# Mutational analysis of a minibinder against an N-acetyltransferase domain-containing protein

The target was an N-acetyltransferase domain-containing protein from Eubacteriales.

Target sequence: MTLLGKEHKDAIFELCQRLIEENARMSFTDIENIEHLEKWFNDTNVLLYGKLNEAGQLIAMVKATRGVGNKAHSCYLAAATHPDYRKESQASSLTNEVLDDLKNRGVLIARTYIYSWNHASIKTIEKCGFTLSGRVVMHEYDEITGDYIDDLIYYKRLV

Starting binder: SDSDSDDEYGRDGYGGSGSRRSYFNAPDADDDDEDDRDFFILYVLYLRMYRFAKNGGSEEEYKELKAIAEEYEDKFDDHIKKLYKAFQKRYQ

Structure prediction before any mutation:
Amino acid sequence: MTLLGKEHKDAIFELCQRLIEENARMSFTDIENIEHLEKWFNDTNVLLYGKLNEAGQLIAMVKATRGVGNKAHSCYLAAATHPDYRKESQASSLTNEVLDDLKNRGVLIARTYIYSWNHASIKTIEKCGFTLSGRVVMHEYDEITGDYIDDLIYYKRLV
Amino acid sequence: SDSDSDDEYGRDGYGGSGSRRSYFNAPDADDDDEDDRDFFILYVLYLRMYRFAKNGGSEEEYKELKAIAEEYEDKFDDHIKKLYKAFQKRYQ
């Protein structure tokens, strides 16, 4: 696990660009140019974690956003795997290392969202000890399958 | 729910178009359930071929999607088979 900073800017941007080009409802598609990464680097409540391969490519990233004020005990996780490395990613290992670091930083609870079609990511998060706490039923119409998908709400207490 | 209102206006990574929540999209390489990882890849392929069939795209994108489709063709149901044909016709 690597805590990502400004020195990893090009690797982070390459991952974001691949996810934008893929356009498949993945995380990190709000970084349309490399200067947009400054909003993450300049936010003291945002931590970026990743796995780099030997070529220095970012094969998986977890972005942790800590809540503010009365939500400062909590953290939301966003994660994505590089499109070329989805069969090779160690996402549960990365996520468990992130949770340990967040616990050491005083985070009491971690949360994330998963679309109901995404069984592989559900298995990853459940392997990390997260629990389903709720769902937004019929959250989104999926014109590809002609069916509705739910938005699943997961949490893990770190204490 | 608390997450919807705060996430719309807050700092949780929902500042951009198309994402209002912190989503986890990370299949695990060490997972014994290859079917779920394959389904993740097939679902993404469905979305990309659907958009290509509807809107068109570059020769580079066509070749990329065709290569993925050929790797997973033995797992296509009838729905994806029809989409694959439409995707191929759109490039011609």

All structures and outcomes below were computed, and none was confirmed by experiment.

## 1. Y43G

Carrying Y43G, the predicted complex appeared more stable than the starting one, and this design became the current lead. Tyr43, in the binder's first helix, had packed against the target's Trp117 and hydrogen-bonded to its Asp142, whereas glycine only grazed the target's Ala120. The binder also shifted, so the gain may have come from repositioning.

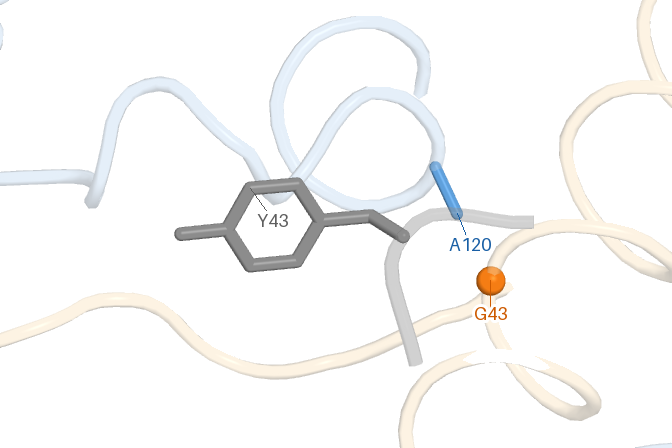
Y43G near the target's Ala120, with the old binder laid onto the new pose (old side chain gray, new orange, target residues blue). Here and below, any dashes link polar atoms that lie close in one sampled model; only those that persist from model to model count as bonds in the text.

## 2. P27I + D35E

With P27I + D35E, predicted affinity rose above that of the current lead, and both mutations were kept. In the binder's loop, Ile27 preserved proline's contacts with the target's Thr81, Arg86 and Ala120. In the first helix, the longer Glu35 formed a salt bridge with the target's Lys123, which aspartate had scarcely reached. Their contributions could not be separated.

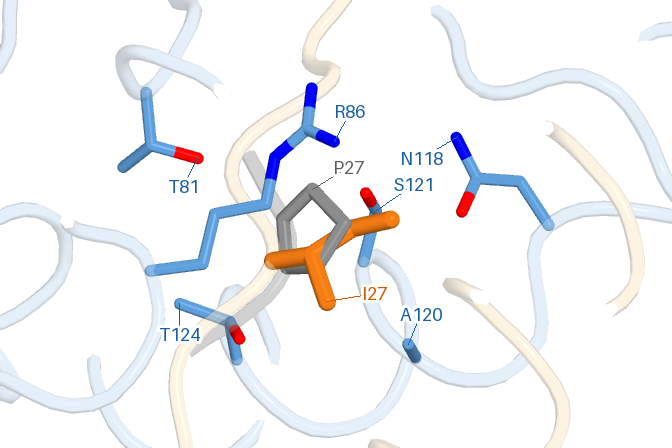
P27I among the target's Thr81, Arg86 and Ala120.

## 3. L47N + K54R

L47N + K54R amounted to a downgrade in predicted binding and was discarded. In the first helix, Leu47 had rested on the target's Glu22 and Trp117, which asparagine hardly touched. Arg54 added a hydrogen bond to the target's Asn23, but this may not have repaid the lost hydrophobic packing.

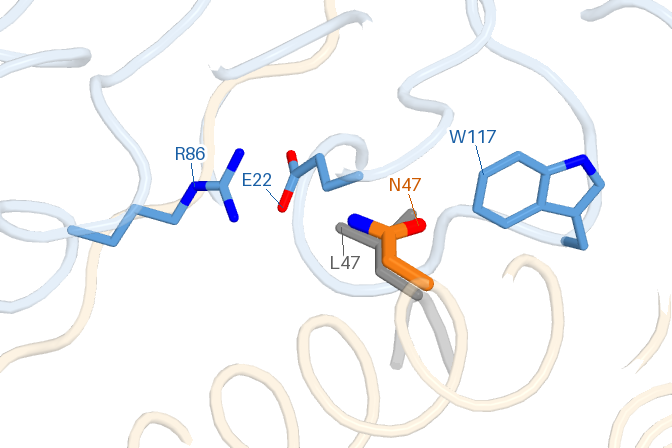
L47N beside the target's Glu22, Arg86 and Trp117.

## 4. S17K

The S17K variant was expected to bind about as well as the current lead, which stayed in place. Neither serine nor lysine at this loop position made steady contact with the target.

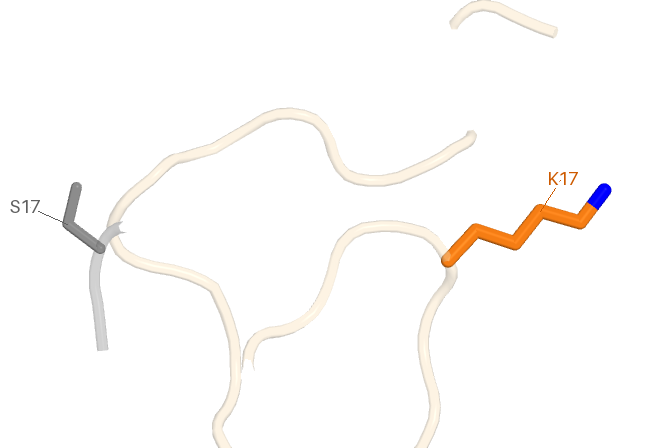
S17K, with the old binder laid onto the new pose and no target residue close enough to draw.

## 5. G43Y + Y46H

G43Y + Y46H seemed to do little to predicted binding and was not kept. The restored Tyr43 hydrogen-bonded to the target's Arg25 and Asp142, while binder position 46, a helical turn away, exchanged the target's Trp117 for its Ile144. The pose shifted and the loop traded hydrogen bonds, perhaps offsetting any gain.

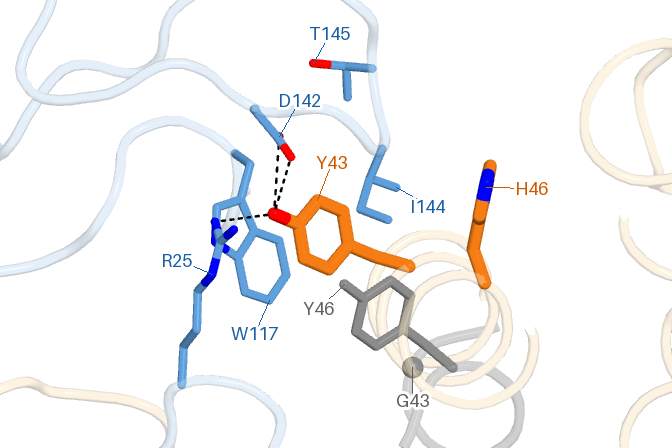
G43Y + Y46H near the target's Arg25, Trp117, Asp142 and Ile144, with the old binder laid onto the new pose.

## 6. Y23K + G43Y

With Y23K + G43Y, the modelled binder performed like the current lead and did not replace it. In the loop, Lys23 kept tyrosine's backbone pairing with the target's Ala79 and bound its Asp151 through a salt bridge in place of a hydrogen bond. Tyr43 regained the target's Trp117 and Asp142, again with a shifted pose. Tyrosine at position 43 was therefore tolerated alongside either accompanying mutation.

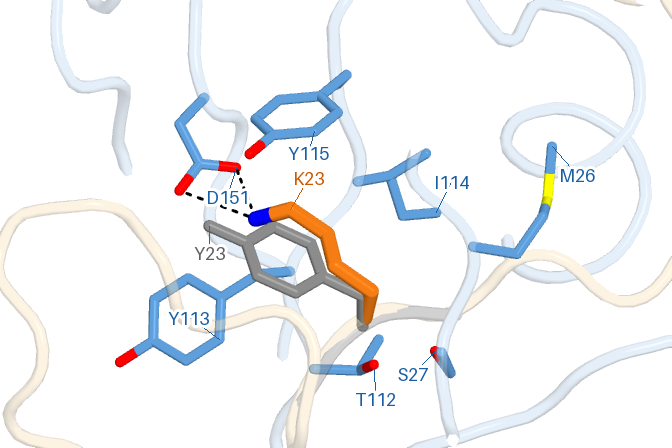
Y23K among the target's Tyr113, Tyr115 and Asp151.

## 7. S22F + Y23K + F39A + Y46H

Carrying S22F + Y23K + F39A + Y46H, the predicted complex appeared more stable than that of the current lead, and all four mutations were carried forward. Phe22 kept serine's backbone bonds to the target strand at Thr112 and Tyr113, and laid its ring against the target's Thr65, Tyr76 and Tyr113. Lys23 again paired with the target's Asp151. In the first helix, Ala39 gave up contact with the target's His119, and His46 stayed on its Trp117. The added aromatic packing was a plausible cause, although no design isolated it.

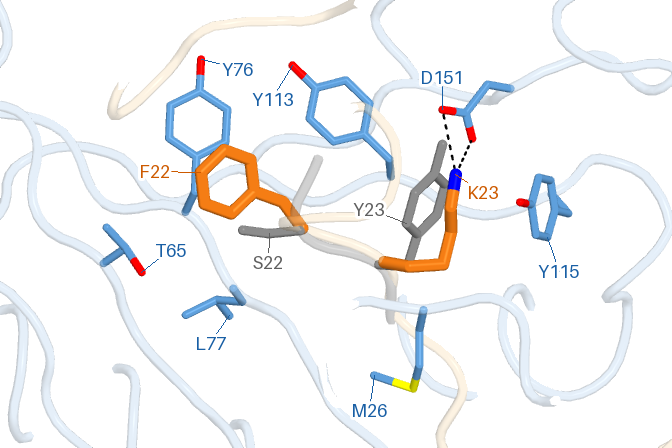
Y23K and S22F with the target's Thr65, Tyr76, Tyr113 and Asp151.

## 8. F22A + F24R

With F22A + F24R, predicted affinity sank far below that of the current lead, which was retained. Ala22 touched only the target's Ala78. Phe24 had occupied a largely nonpolar pocket lined by the target's Ala79, Thr112, Ile114, Thr124 and Ile125, probably a poor environment for charged arginine. Both loop positions lost their backbone pairing with the target's Tyr113, and the pose shifted.

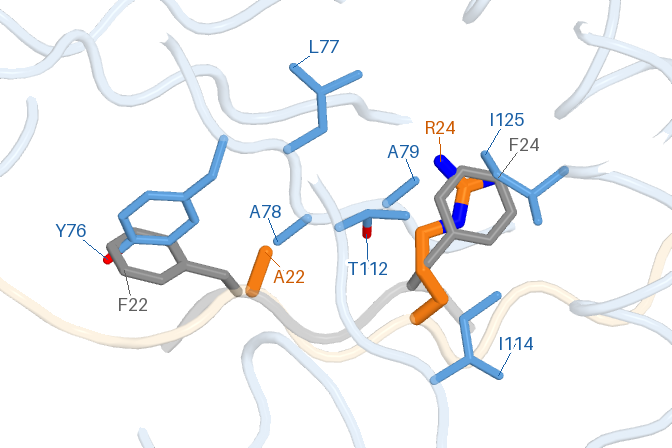
F24R and F22A near the target's Tyr76, Ala79, Ile114 and Ile125.

## 9. R21Y + E35D + V44L + Y50A

R21Y + E35D + V44L + Y50A represented a large downgrade in predicted binding and was dropped. Binder positions 35 and 44 were marginal contacts before and after. In the loop, Tyr21 lost arginine's backbone bond to the target's Ser27. In the first helix, Ala50 gave up tyrosine's packing and hydrogen bonds with the target's Arg25 and Asp142, the likeliest cost, though not one tested alone.

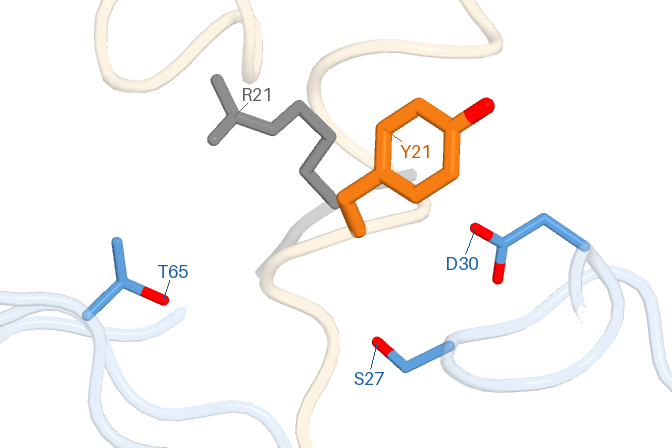
R21Y near the target's Ser27, Asp30 and Thr65.

## 10. D77P

The D77P variant was expected to bind less tightly than the current lead and was set aside. Asp77, just before the binder's third helix, had hydrogen-bonded to the target's His119, against which proline could only pack. The binder's His79 also lost the target's Thr145 and Asp147, suggesting that the rigid proline disturbed the neighbouring helix.

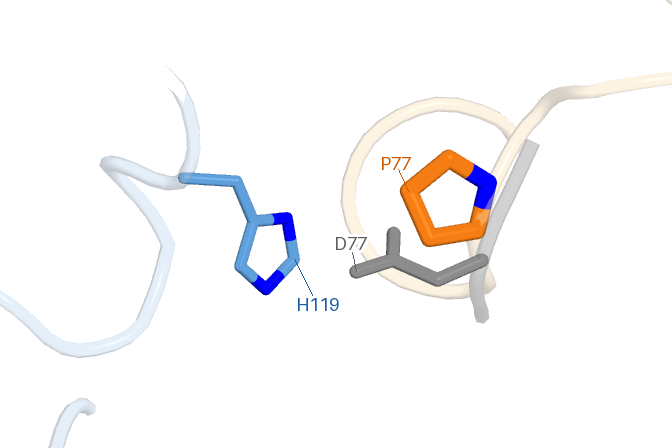
D77P beside the target's His119.

## 11. A29V

A29V seemed to hurt predicted binding, so alanine was retained. Valine still packed on the target's Lys87, but its bond to the target's Ser89 was no longer between backbones. The binder's Asn55 also lost hydrogen bonds to the target's Glu21 and Asn23. A branched side chain may have fitted this loop poorly, although the local changes explained little.

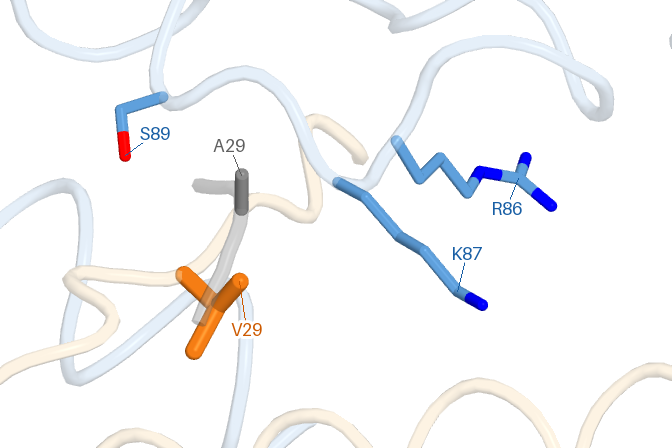
A29V near the target's Arg86, Lys87 and Ser89.

## 12. R21W + A26K + F40L + K82V

With R21W + A26K + F40L + K82V, the modelled binder fell far short of the current lead and was rejected. It could not be placed reliably, so its contacts were unknown. Previously, Ala26 had sat against the target's Ala79 and Ala80, Phe40 had packed on its Arg86 and Lys87, and Lys82 had formed a salt bridge with its Asp147. Crowding by Lys26 was one of several possible causes.

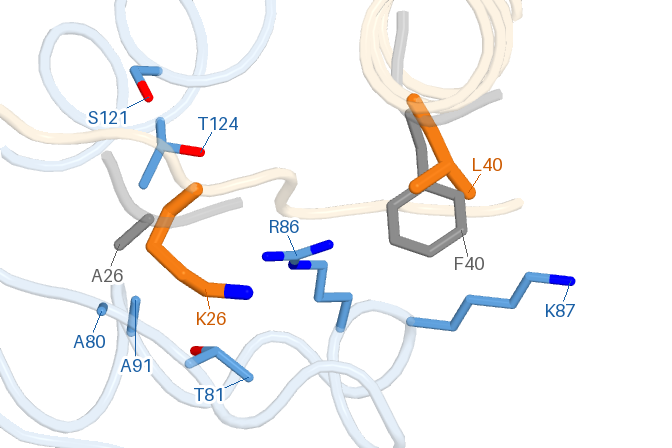
A26K and F40L with the target's Ala80, Thr81, Arg86 and Lys87.

## 13. R20L + L83M

Carrying R20L + L83M, the predicted complex appeared less stable than that of the current lead, and neither mutation was kept. Leu20 preserved the loop's packing on the target's Arg25 and Met26 but lost arginine's hydrogen bond to its Tyr115 and salt bridge to its Glu140. In the third helix, Met83 added contact with the target's Ile144, apparently without compensating.

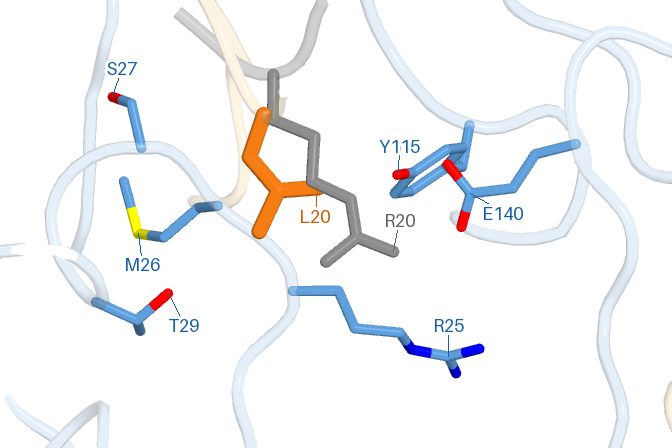
R20L near the target's Arg25, Met26, Tyr115 and Glu140.

## 14. F24V

With F24V, predicted affinity dropped far below that of the current lead, so phenylalanine remained. Valine kept the backbone pairing with the target's Tyr113 but no longer reached its Ser121, Thr124 or Ile125. This single mutation suggested that hydrophobicity was insufficient and that the pocket needed filling.

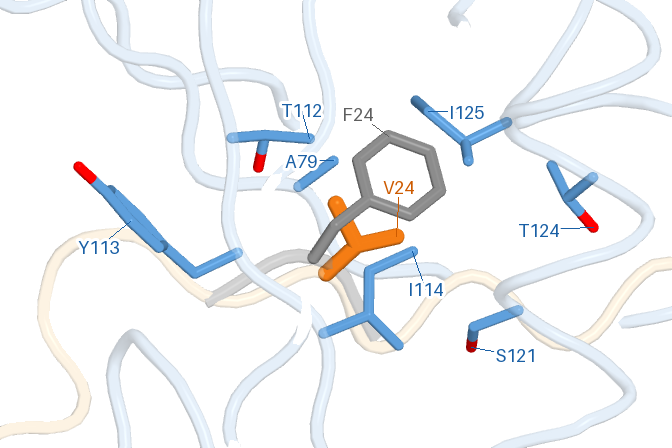
F24V among the target's Ala79, Ile114, Thr124 and Ile125.

## 15. N25H + D36I + F40W + R51F

N25H + D36I + F40W + R51F was a severe downgrade in predicted binding and was discarded. His25 kept the loop's backbone bonds to the target's Ala79 and Thr81. In the first helix, Ile36 forfeited salt bridges to the target's Lys123 and Lys127, Trp40 lost contact with its Lys87, and Phe51 placed a nonpolar ring against its Glu21 and Glu22. Poorer charge complementarity may have contributed, but no mutation was isolated.

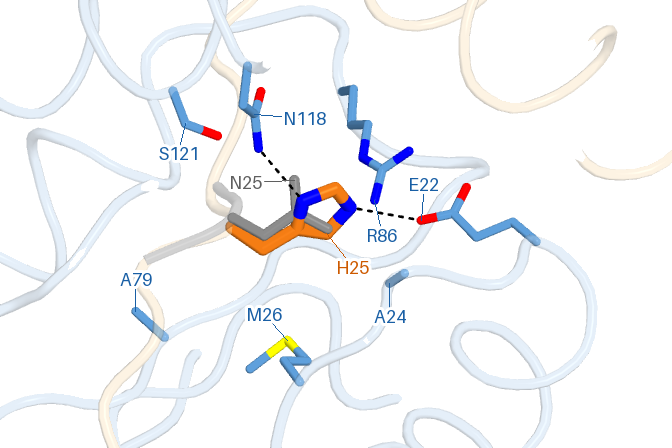
N25H near the target's Glu22, Met26, Ala79 and Asn118.

## 16. D28T + A53V

The D28T + A53V variant was expected to bind as well as the current lead and was not adopted. Thr28 lost aspartate's bonds to the target's Ser92 and Lys127 but found its Arg86, Ser89 and Gln90, while the binder's Asp30 took over the salt bridge to Lys127. In the first helix, Val53 packed on the target's Ile144. These exchanges appeared to balance.

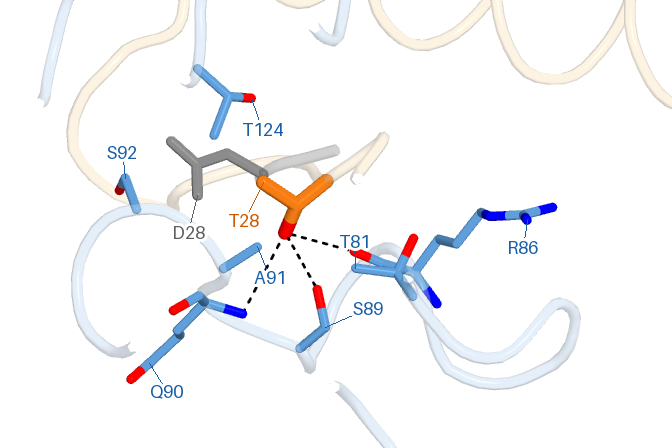
D28T among the target's Arg86, Ser89, Gln90 and Ser92.

## 17. F22Q + A26V + K82P + A86I

F22Q + A26V + K82P + A86I seemed to hurt predicted binding greatly and was rejected. Gln22 lost the aromatic packing and the backbone bonds to the target's Thr112 and Tyr113. In the third helix, Pro82 lost the salt bridge to the target's Asp147, and Ile86 only brushed its Ile144. Val26 gained contacts, including the target's Thr81 and Ala91, but its own effect was unresolved.

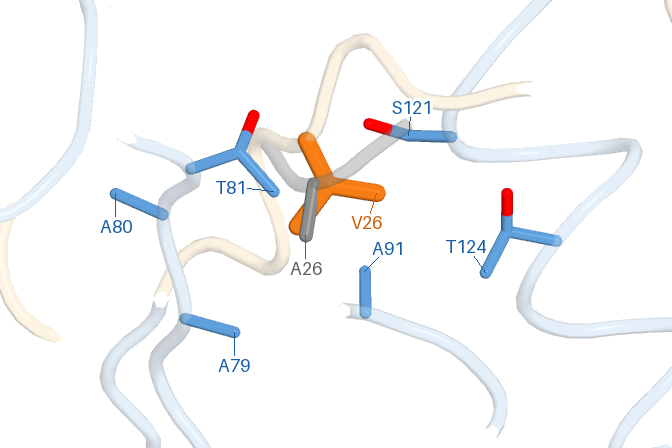
A26V among the target's Ala79, Thr81, Ala91 and Thr124.

## The best design and the preferences of the target

Design 7 was the best overall. It carried S22F, Y23K, P27I, D35E, F39A, Y43G and Y46H, had a confidently modelled interface, and was predicted to bind far better than the starting design.

Final binder: SDSDSDDEYGRDGYGGSGSRRFKFNAIDADDDDEEDRDAFILGVLHLRMYRFAKNGGSEEEYKELKAIAEEYEDKFDDHIKKLYKAFQKRYQ

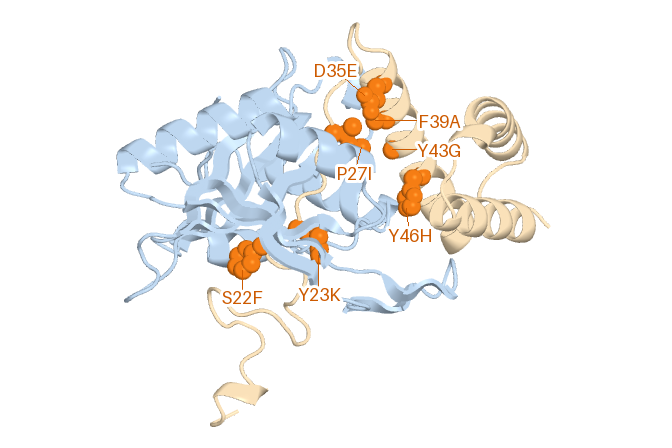
The final complex, with the target in pale blue, the binder in pale orange and side chains that differ from the start as orange spheres.

The predictions favored a binder whose loop, at positions 20 to 29, paired its backbone with the target's strands at Ala79, Thr81 and Tyr113. The clearest requirement was a large hydrophobic side chain at position 24, as Phe24 provided. Alanine at position 29 and aspartate at position 77 were also preferred in single-mutation comparisons.

Combined mutations supported, less directly, an aromatic residue at binder position 22, leucine at 47 and tyrosine at 50. They also favored complementary charges: the binder's Arg20 and Lys82 opposite the target's Glu140 and Asp147, and its Asp36 opposite the target's Lys123 and Lys127. Positions 17, 23, 28 and 43 appeared more tolerant. The predictions argued against shrinking or charging the anchor at position 24, replacing salt-bridging residues with nonpolar ones, and placing proline in or just before the third helix.